# Designing an antibody Fv against a Companilactobacillus bacteriocin immunity protein

Target, the bacteriocin immunity protein: MSNEKKMAELAKINELLEKLNKSVSKDDMSVKSAIQATYNQINKPEKDTQKYKQVPEAVQDLNRKLQNMAVAKKYHFSEEQNKVLNQLQSSSRGSLLGGSIGIINGAVFH

Starting Fv, each chain numbered sequentially: VH: QVQLVQSGAEVKKPGASVKVSCKAFGYTFILTRHHWVRQAPGQGLEWVGWIRPFNGATNYAQKFQGRVTMTRDTSISTAYMELSRLRSDDTAVYYCARGLYRPHPFDIWGQGTMVTVSS VL: DIQMTQSPSSVSASVGDRVTIACRASESIGIFLNWYQQRPGKAPQLLIYATNQQGSGVPSRFSGSGSGTDFTLTINSLQPEDFATYYCQQYDDDDATFGGGTKLEIK

All structures and binding effects described here, however plausible, are computed rather than measured.

## 1. Heavy R52H

Problem: What does heavy R52H, in CDR-H2, do?

Solution: It is expected to enhance affinity and is kept. Heavy Arg52 forms a salt bridge with target Glu18, whereas His52 makes no lasting contact. Heavy Phe54 gains packing against target Glu15, and light Asp94 loses packing against target Lys22. These contacts do not readily explain the gain.

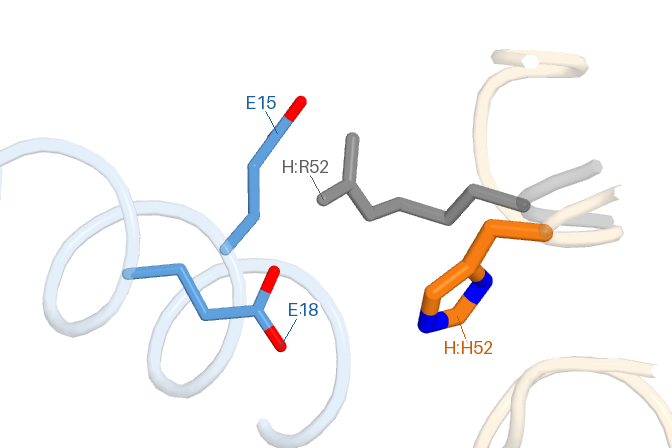
Heavy R52H, with the old side chain gray, the new one orange and target Glu15 and Glu18 blue. Each close-up shows one of several predicted models, with close polar atoms joined by dashes; the text follows the consensus of the predictions, so the two can differ.

## 2. Heavy T28R

Problem: How does CDR-H1 respond to heavy T28R?

Solution: The substitution is predicted to be very damaging. Heavy Thr28 rests against target Met7 and hydrogen-bonds to Asp48, but the mutant cannot be placed reliably on the target. Arginine could in principle pair with aspartate, yet may be too long here.

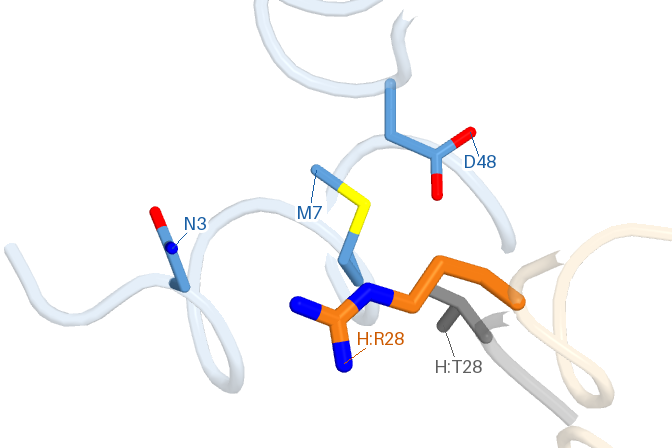
Heavy T28R with target Asn3, Met7 and Asp48.

## 3. Heavy R102M+H104Q

Problem: What follows from heavy R102M+H104Q in CDR-H3?

Solution: This mutant ranks higher and becomes the best design so far. Heavy Arg102 contacts target Gln36 and Tyr39. Met102 gives up the Gln36 hydrogen bond but packs against both residues, reaches Glu18 and Asn21, and makes a backbone hydrogen bond to Asn40. Heavy His104 only grazes target Glu18, and Gln104 has no stable partner. Broader packing by the flexible methionine may help, though neither substitution is tested alone.

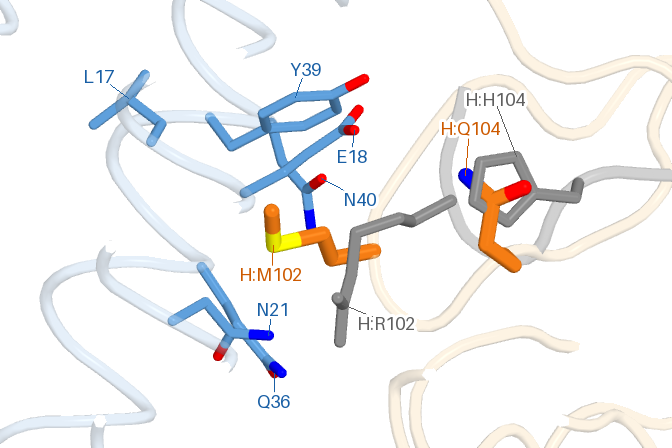
Heavy R102M+H104Q with target Glu18, Asn21, Gln36, Tyr39 and Asn40.

## 4. Heavy N55S+Y101G

Problem: What happens when heavy N55S+Y101G shrinks side chains in CDR-H2 and CDR-H3?

Solution: The pair is computed to be favorable and is carried forward. Heavy Ser55 preserves asparagine's hydrogen bond to target Glu15. Heavy Gly101 loses tyrosine's packing against target Asn40 and Asn43, but heavy Leu100 now meets Asn43 and heavy His52 meets Glu15. Smaller residues may let their neighbors settle closer.

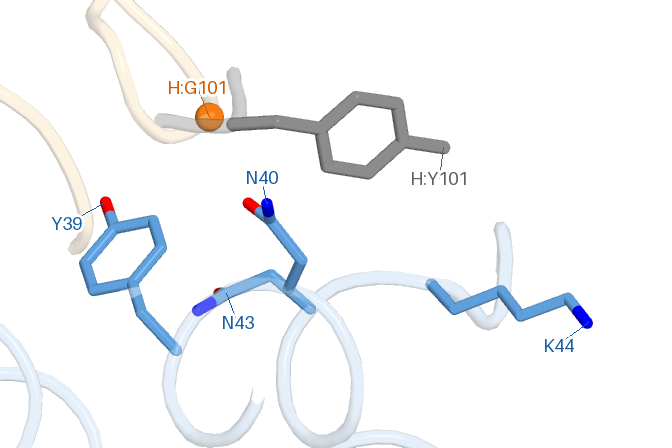
Heavy Y101G with target Tyr39, Asn40 and Asn43.

## 5. Light F32Y+D93P

Problem: How does light F32Y+D93P, in CDR-L1 and CDR-L3, fare?

Solution: It ranks about level with the best design so far and is not kept. Light Phe32 lies against target Lys26, Lys32 and Gln36, while Tyr32 only brushes the last two. Light Pro93 retains packing on target Lys22 but lacks aspartate's hydrogen bond to Asn21 and salt bridge to Lys32. New heavy-chain contacts may offset these losses.

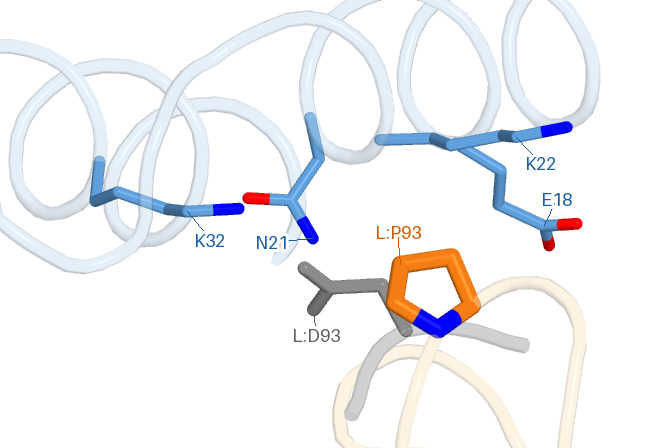
Light D93P with target Asn21, Lys22 and Lys32.

## 6. Heavy P103G + light F32Y

Problem: What if light F32Y is paired with heavy P103G in CDR-H3?

Solution: The combination is predicted to be tolerated, without gain, and is set aside. Heavy Pro103 scarcely reaches target Gln36, so glycine has little contact to lose. Light Tyr32 packs against and hydrogen-bonds to Gln36 but leaves both target lysines.

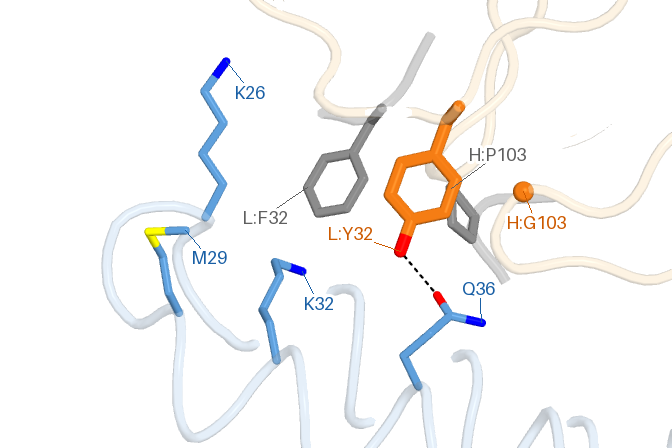
Light F32Y and heavy P103G with target Lys26, Lys32 and Gln36.

## 7. Light F32Y

Problem: What does light F32Y do alone?

Solution: It is expected to reduce affinity. Phenylalanine's packing gives way to a glancing contact with target Lys32, and heavy Thr28 and Leu31 lose backbone hydrogen bonds to the target. The added hydroxyl may fit poorly, a cost that the partner substitutions in mutants 5 and 6 apparently offset.

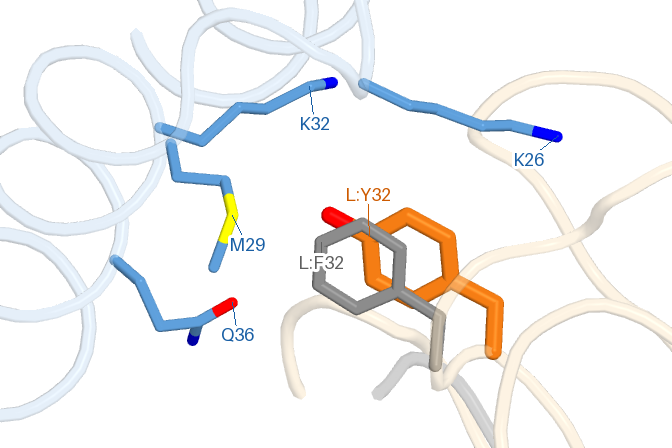
Light F32Y with target Lys26, Met29, Lys32 and Gln36.

## 8. Heavy T28K+L31P

Problem: Where does heavy T28K+L31P, in CDR-H1, rank?

Solution: It ranks lower. Heavy Lys28 still touches target Met7 but loses both of threonine's hydrogen bonds to Asp48. Heavy Pro31 keeps leucine's contacts with target Leu10, Ala11 and Asn14 and adds Met7, yet also leaves Asp48. Releasing that aspartate is a plausible cause.

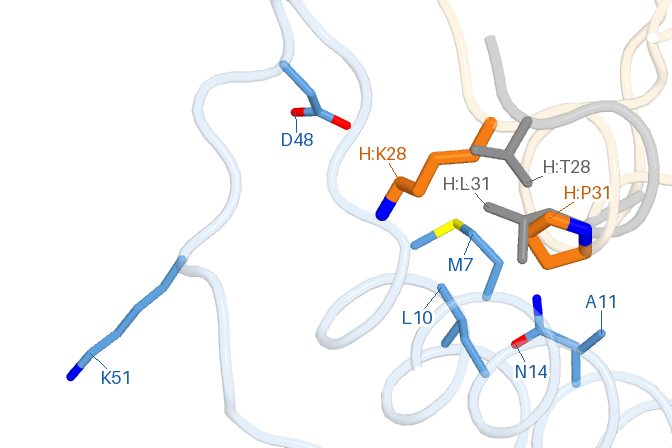
Heavy T28K+L31P with target Met7, Leu10, Ala11 and Asp48.

## 9. Heavy S55Y

Problem: What comes of adding a ring to CDR-H2 with heavy S55Y?

Solution: This is computed to be strongly unfavorable. Heavy Tyr55 keeps serine's hydrogen bond to target Glu15 and adds packing there. However, heavy Ile30 loses target Ala11, and heavy Leu31 loses Asn14 and Asp48. The bulky ring may displace neighboring CDR-H1 from the target.

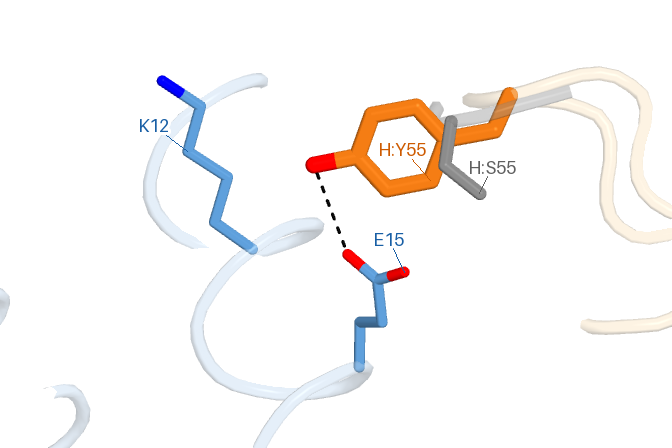
Heavy S55Y with target Lys12 and Glu15.

## 10. Heavy M102L

Problem: How does the conservative CDR-H3 substitution heavy M102L compare?

Solution: Predicted affinity is essentially unchanged, and methionine stays. Heavy Leu102 loses target Leu17 and Glu18 but holds Asn21, Gln36, Tyr39 and the backbone hydrogen bond to Asn40, which appears to be enough.

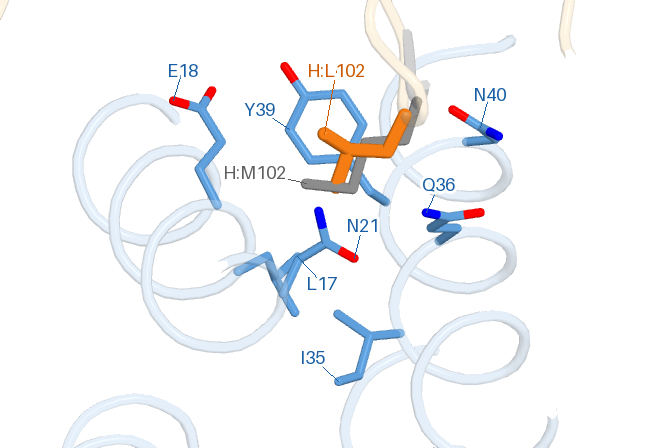
Heavy M102L with target Leu17, Asn21, Gln36 and Tyr39.

## 11. Heavy R33I + light F32Y

Problem: What results when heavy R33I in CDR-H1 joins light F32Y?

Solution: Together they are predicted to be damaging. Heavy Ile33 replaces a salt bridge to target Glu18 with simple packing, and light Tyr32 makes no persistent contact. Since F32Y is unfavorable alone, the cost of losing the bridge is unclear.

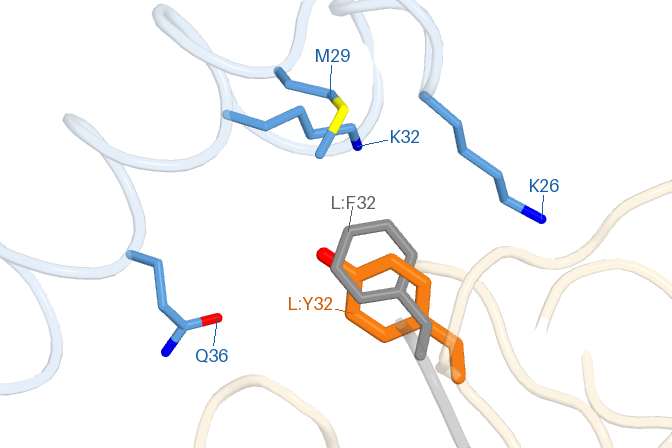
Light F32Y with target Lys26, Met29, Lys32 and Gln36.

## 12. Heavy M102T

Problem: What does the shorter, polar side chain of heavy M102T do?

Solution: Reduced affinity is expected. Of methionine's contacts, heavy Thr102 retains only target Gln36. Unlike leucine, threonine seems too short to cover the helical surface from target Asn21 to Tyr39, and no other residue takes over.

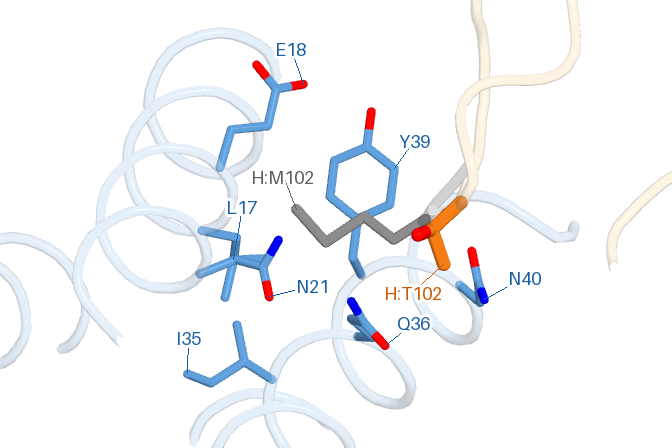
Heavy M102T with target Asn21, Gln36 and Tyr39.

## 13. Heavy T28F+F54E + light F32W

Problem: How does heavy T28F+F54E + light F32W, spanning three loops, fare?

Solution: The mutant ranks far lower. Heavy Phe28 touches target Met7 and Asp48 without threonine's hydrogen bonds. Heavy Phe54 covers target Ala8, Ala11 and Lys12, whereas the charged Glu54 reaches only Ala11. Light Trp32 leaves the target lysines and merely skims Asn21 and Gln36. Any of these losses could contribute.

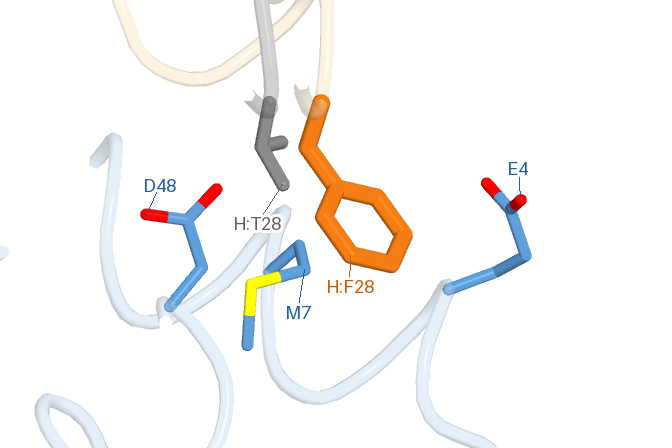
Heavy T28F with target Glu4, Met7 and Asp48.

## 14. Heavy M102N+P103L + light D93P

Problem: What happens when heavy M102N+P103L + light D93P alters both CDR3 loops?

Solution: The set is predicted to be advantageous and becomes the best design so far. The pose shifts, and heavy Asn102 makes only faint contact. Heavy Leu103, where proline hardly reached the target, now packs against Leu17, Glu18, Asn21, Ile35, Gln36 and Tyr39, with a backbone hydrogen bond to Gln36. It appears to inherit methionine's role, although no substitution is isolated.

Light Pro93 loses aspartate's contacts, and heavy Ser55 releases target Glu15, which gains a salt bridge to heavy Arg33.

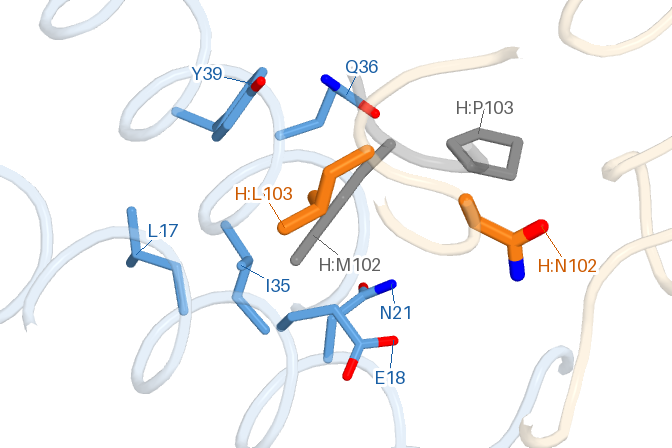
Heavy M102N+P103L, with the old binder laid onto the new pose, beside target Leu17, Ile35, Gln36 and Tyr39.

## 15. Heavy F54D+L103M

Problem: What is the effect of heavy F54D+L103M in CDR-H2 and CDR-H3?

Solution: It is computed to be highly unfavorable. Heavy Met103 covers the same residues as leucine but drops the backbone hydrogen bond to target Gln36. Heavy Asp54 hardly reaches target Ala8 and Ala11 and loses Lys12. As in mutant 13, an acid seems a poor replacement for a ring lying over alanines, though both substitutions may matter.

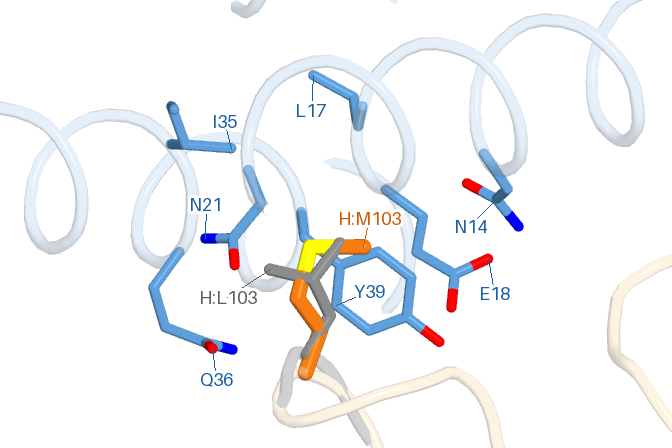
Heavy L103M with target Leu17, Ile35, Gln36 and Tyr39.

## 16. Heavy L31W+F54M

Problem: How does heavy L31W+F54M, in CDR-H1 and CDR-H2, compare?

Solution: A large reduction in affinity is expected. Heavy Leu31 sits against target Leu10, Ala11 and Lys51, beside the patch under heavy Phe54. The mutant has no dependable modelled position, so crowding by tryptophan is only a guess.

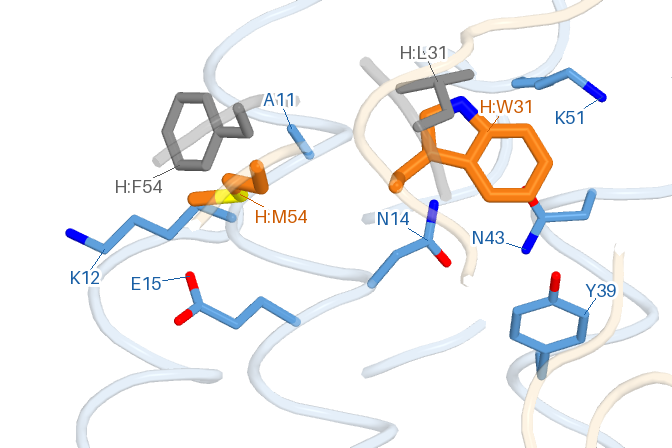
Heavy L31W+F54M with target Ala11, Lys12, Asn14 and Lys51.

## 17. Heavy L31Y

Problem: What does heavy L31Y do in CDR-H1?

Solution: It ranks far below the best design so far. Heavy Tyr31 keeps leucine's packing partners but trades the backbone hydrogen bond to target Asn14 for a hydrogen bond to Asp48. Heavy Arg33 and His52 both lose target Glu15, suggesting that the larger ring disturbs nearby polar contacts.

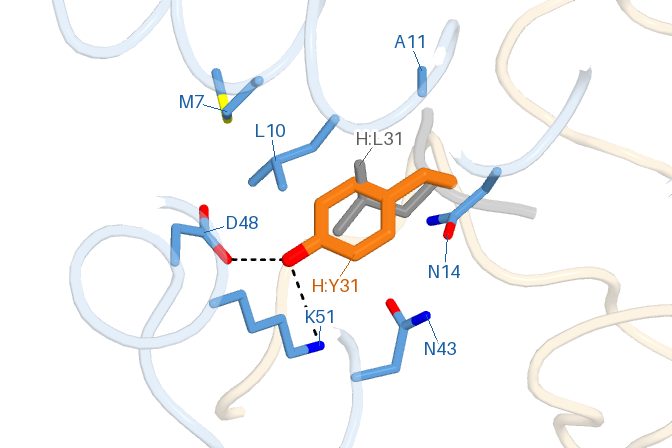
Heavy L31Y with target Leu10, Asn14, Asp48 and Lys51.

## The resulting design

Mutant 14 is the best overall and ranks far higher than the start. It carries heavy R52H+N55S+Y101G+R102N+P103L+H104Q and light D93P.

Final sequence: VH: QVQLVQSGAEVKKPGASVKVSCKAFGYTFILTRHHWVRQAPGQGLEWVGWIHPFSGATNYAQKFQGRVTMTRDTSISTAYMELSRLRSDDTAVYYCARGLGNLQPFDIWGQGTMVTVSS VL: DIQMTQSPSSVSASVGDRVTIACRASESIGIFLNWYQQRPGKAPQLLIYATNQQGSGVPSRFSGSGSGTDFTLTINSLQPEDFATYYCQQYDPDDATFGGGTKLEIK

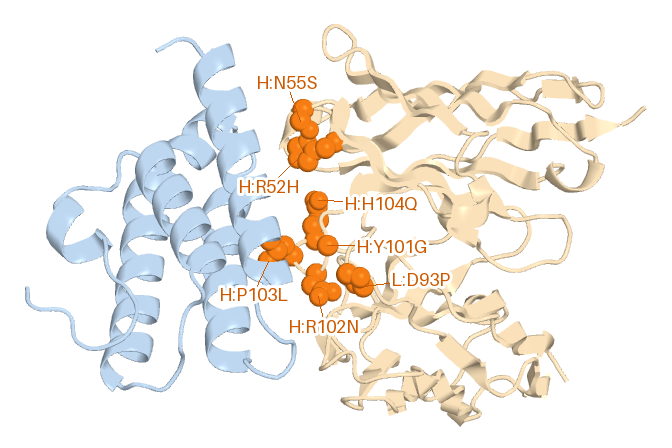
The final complex, with the target pale blue, the binder pale orange and side chains that differ from the start as orange spheres.

## What this target wants from a binder

The predictions favor a sizable hydrophobic side chain from CDR-H3 against target Leu17, Asn21, Gln36 and Tyr39, supplied by heavy Leu103 or, earlier, Met102. They also favor nonpolar cover around target Ala8, Leu10 and Ala11 from heavy Ile30, Leu31 and Phe54.

Polar contacts border these patches in the model. Heavy Thr28 hydrogen-bonds to target Asp48, heavy Arg33 pairs with Glu15 and Glu18, and heavy His52 bonds to Glu15. Light Phe32 lies against target Lys26, Met29 and Lys32, while light Asp92 and Asp94 pair with target Lys26 and Lys22.

The predictions disfavor large residues at heavy 28, aromatic rings at heavy 31, tyrosine at heavy 55 or light 32, and shortening heavy 102 without a neighbor to fill in. Every mutant replacing heavy Phe54 also ranks far lower, though always alongside other substitutions.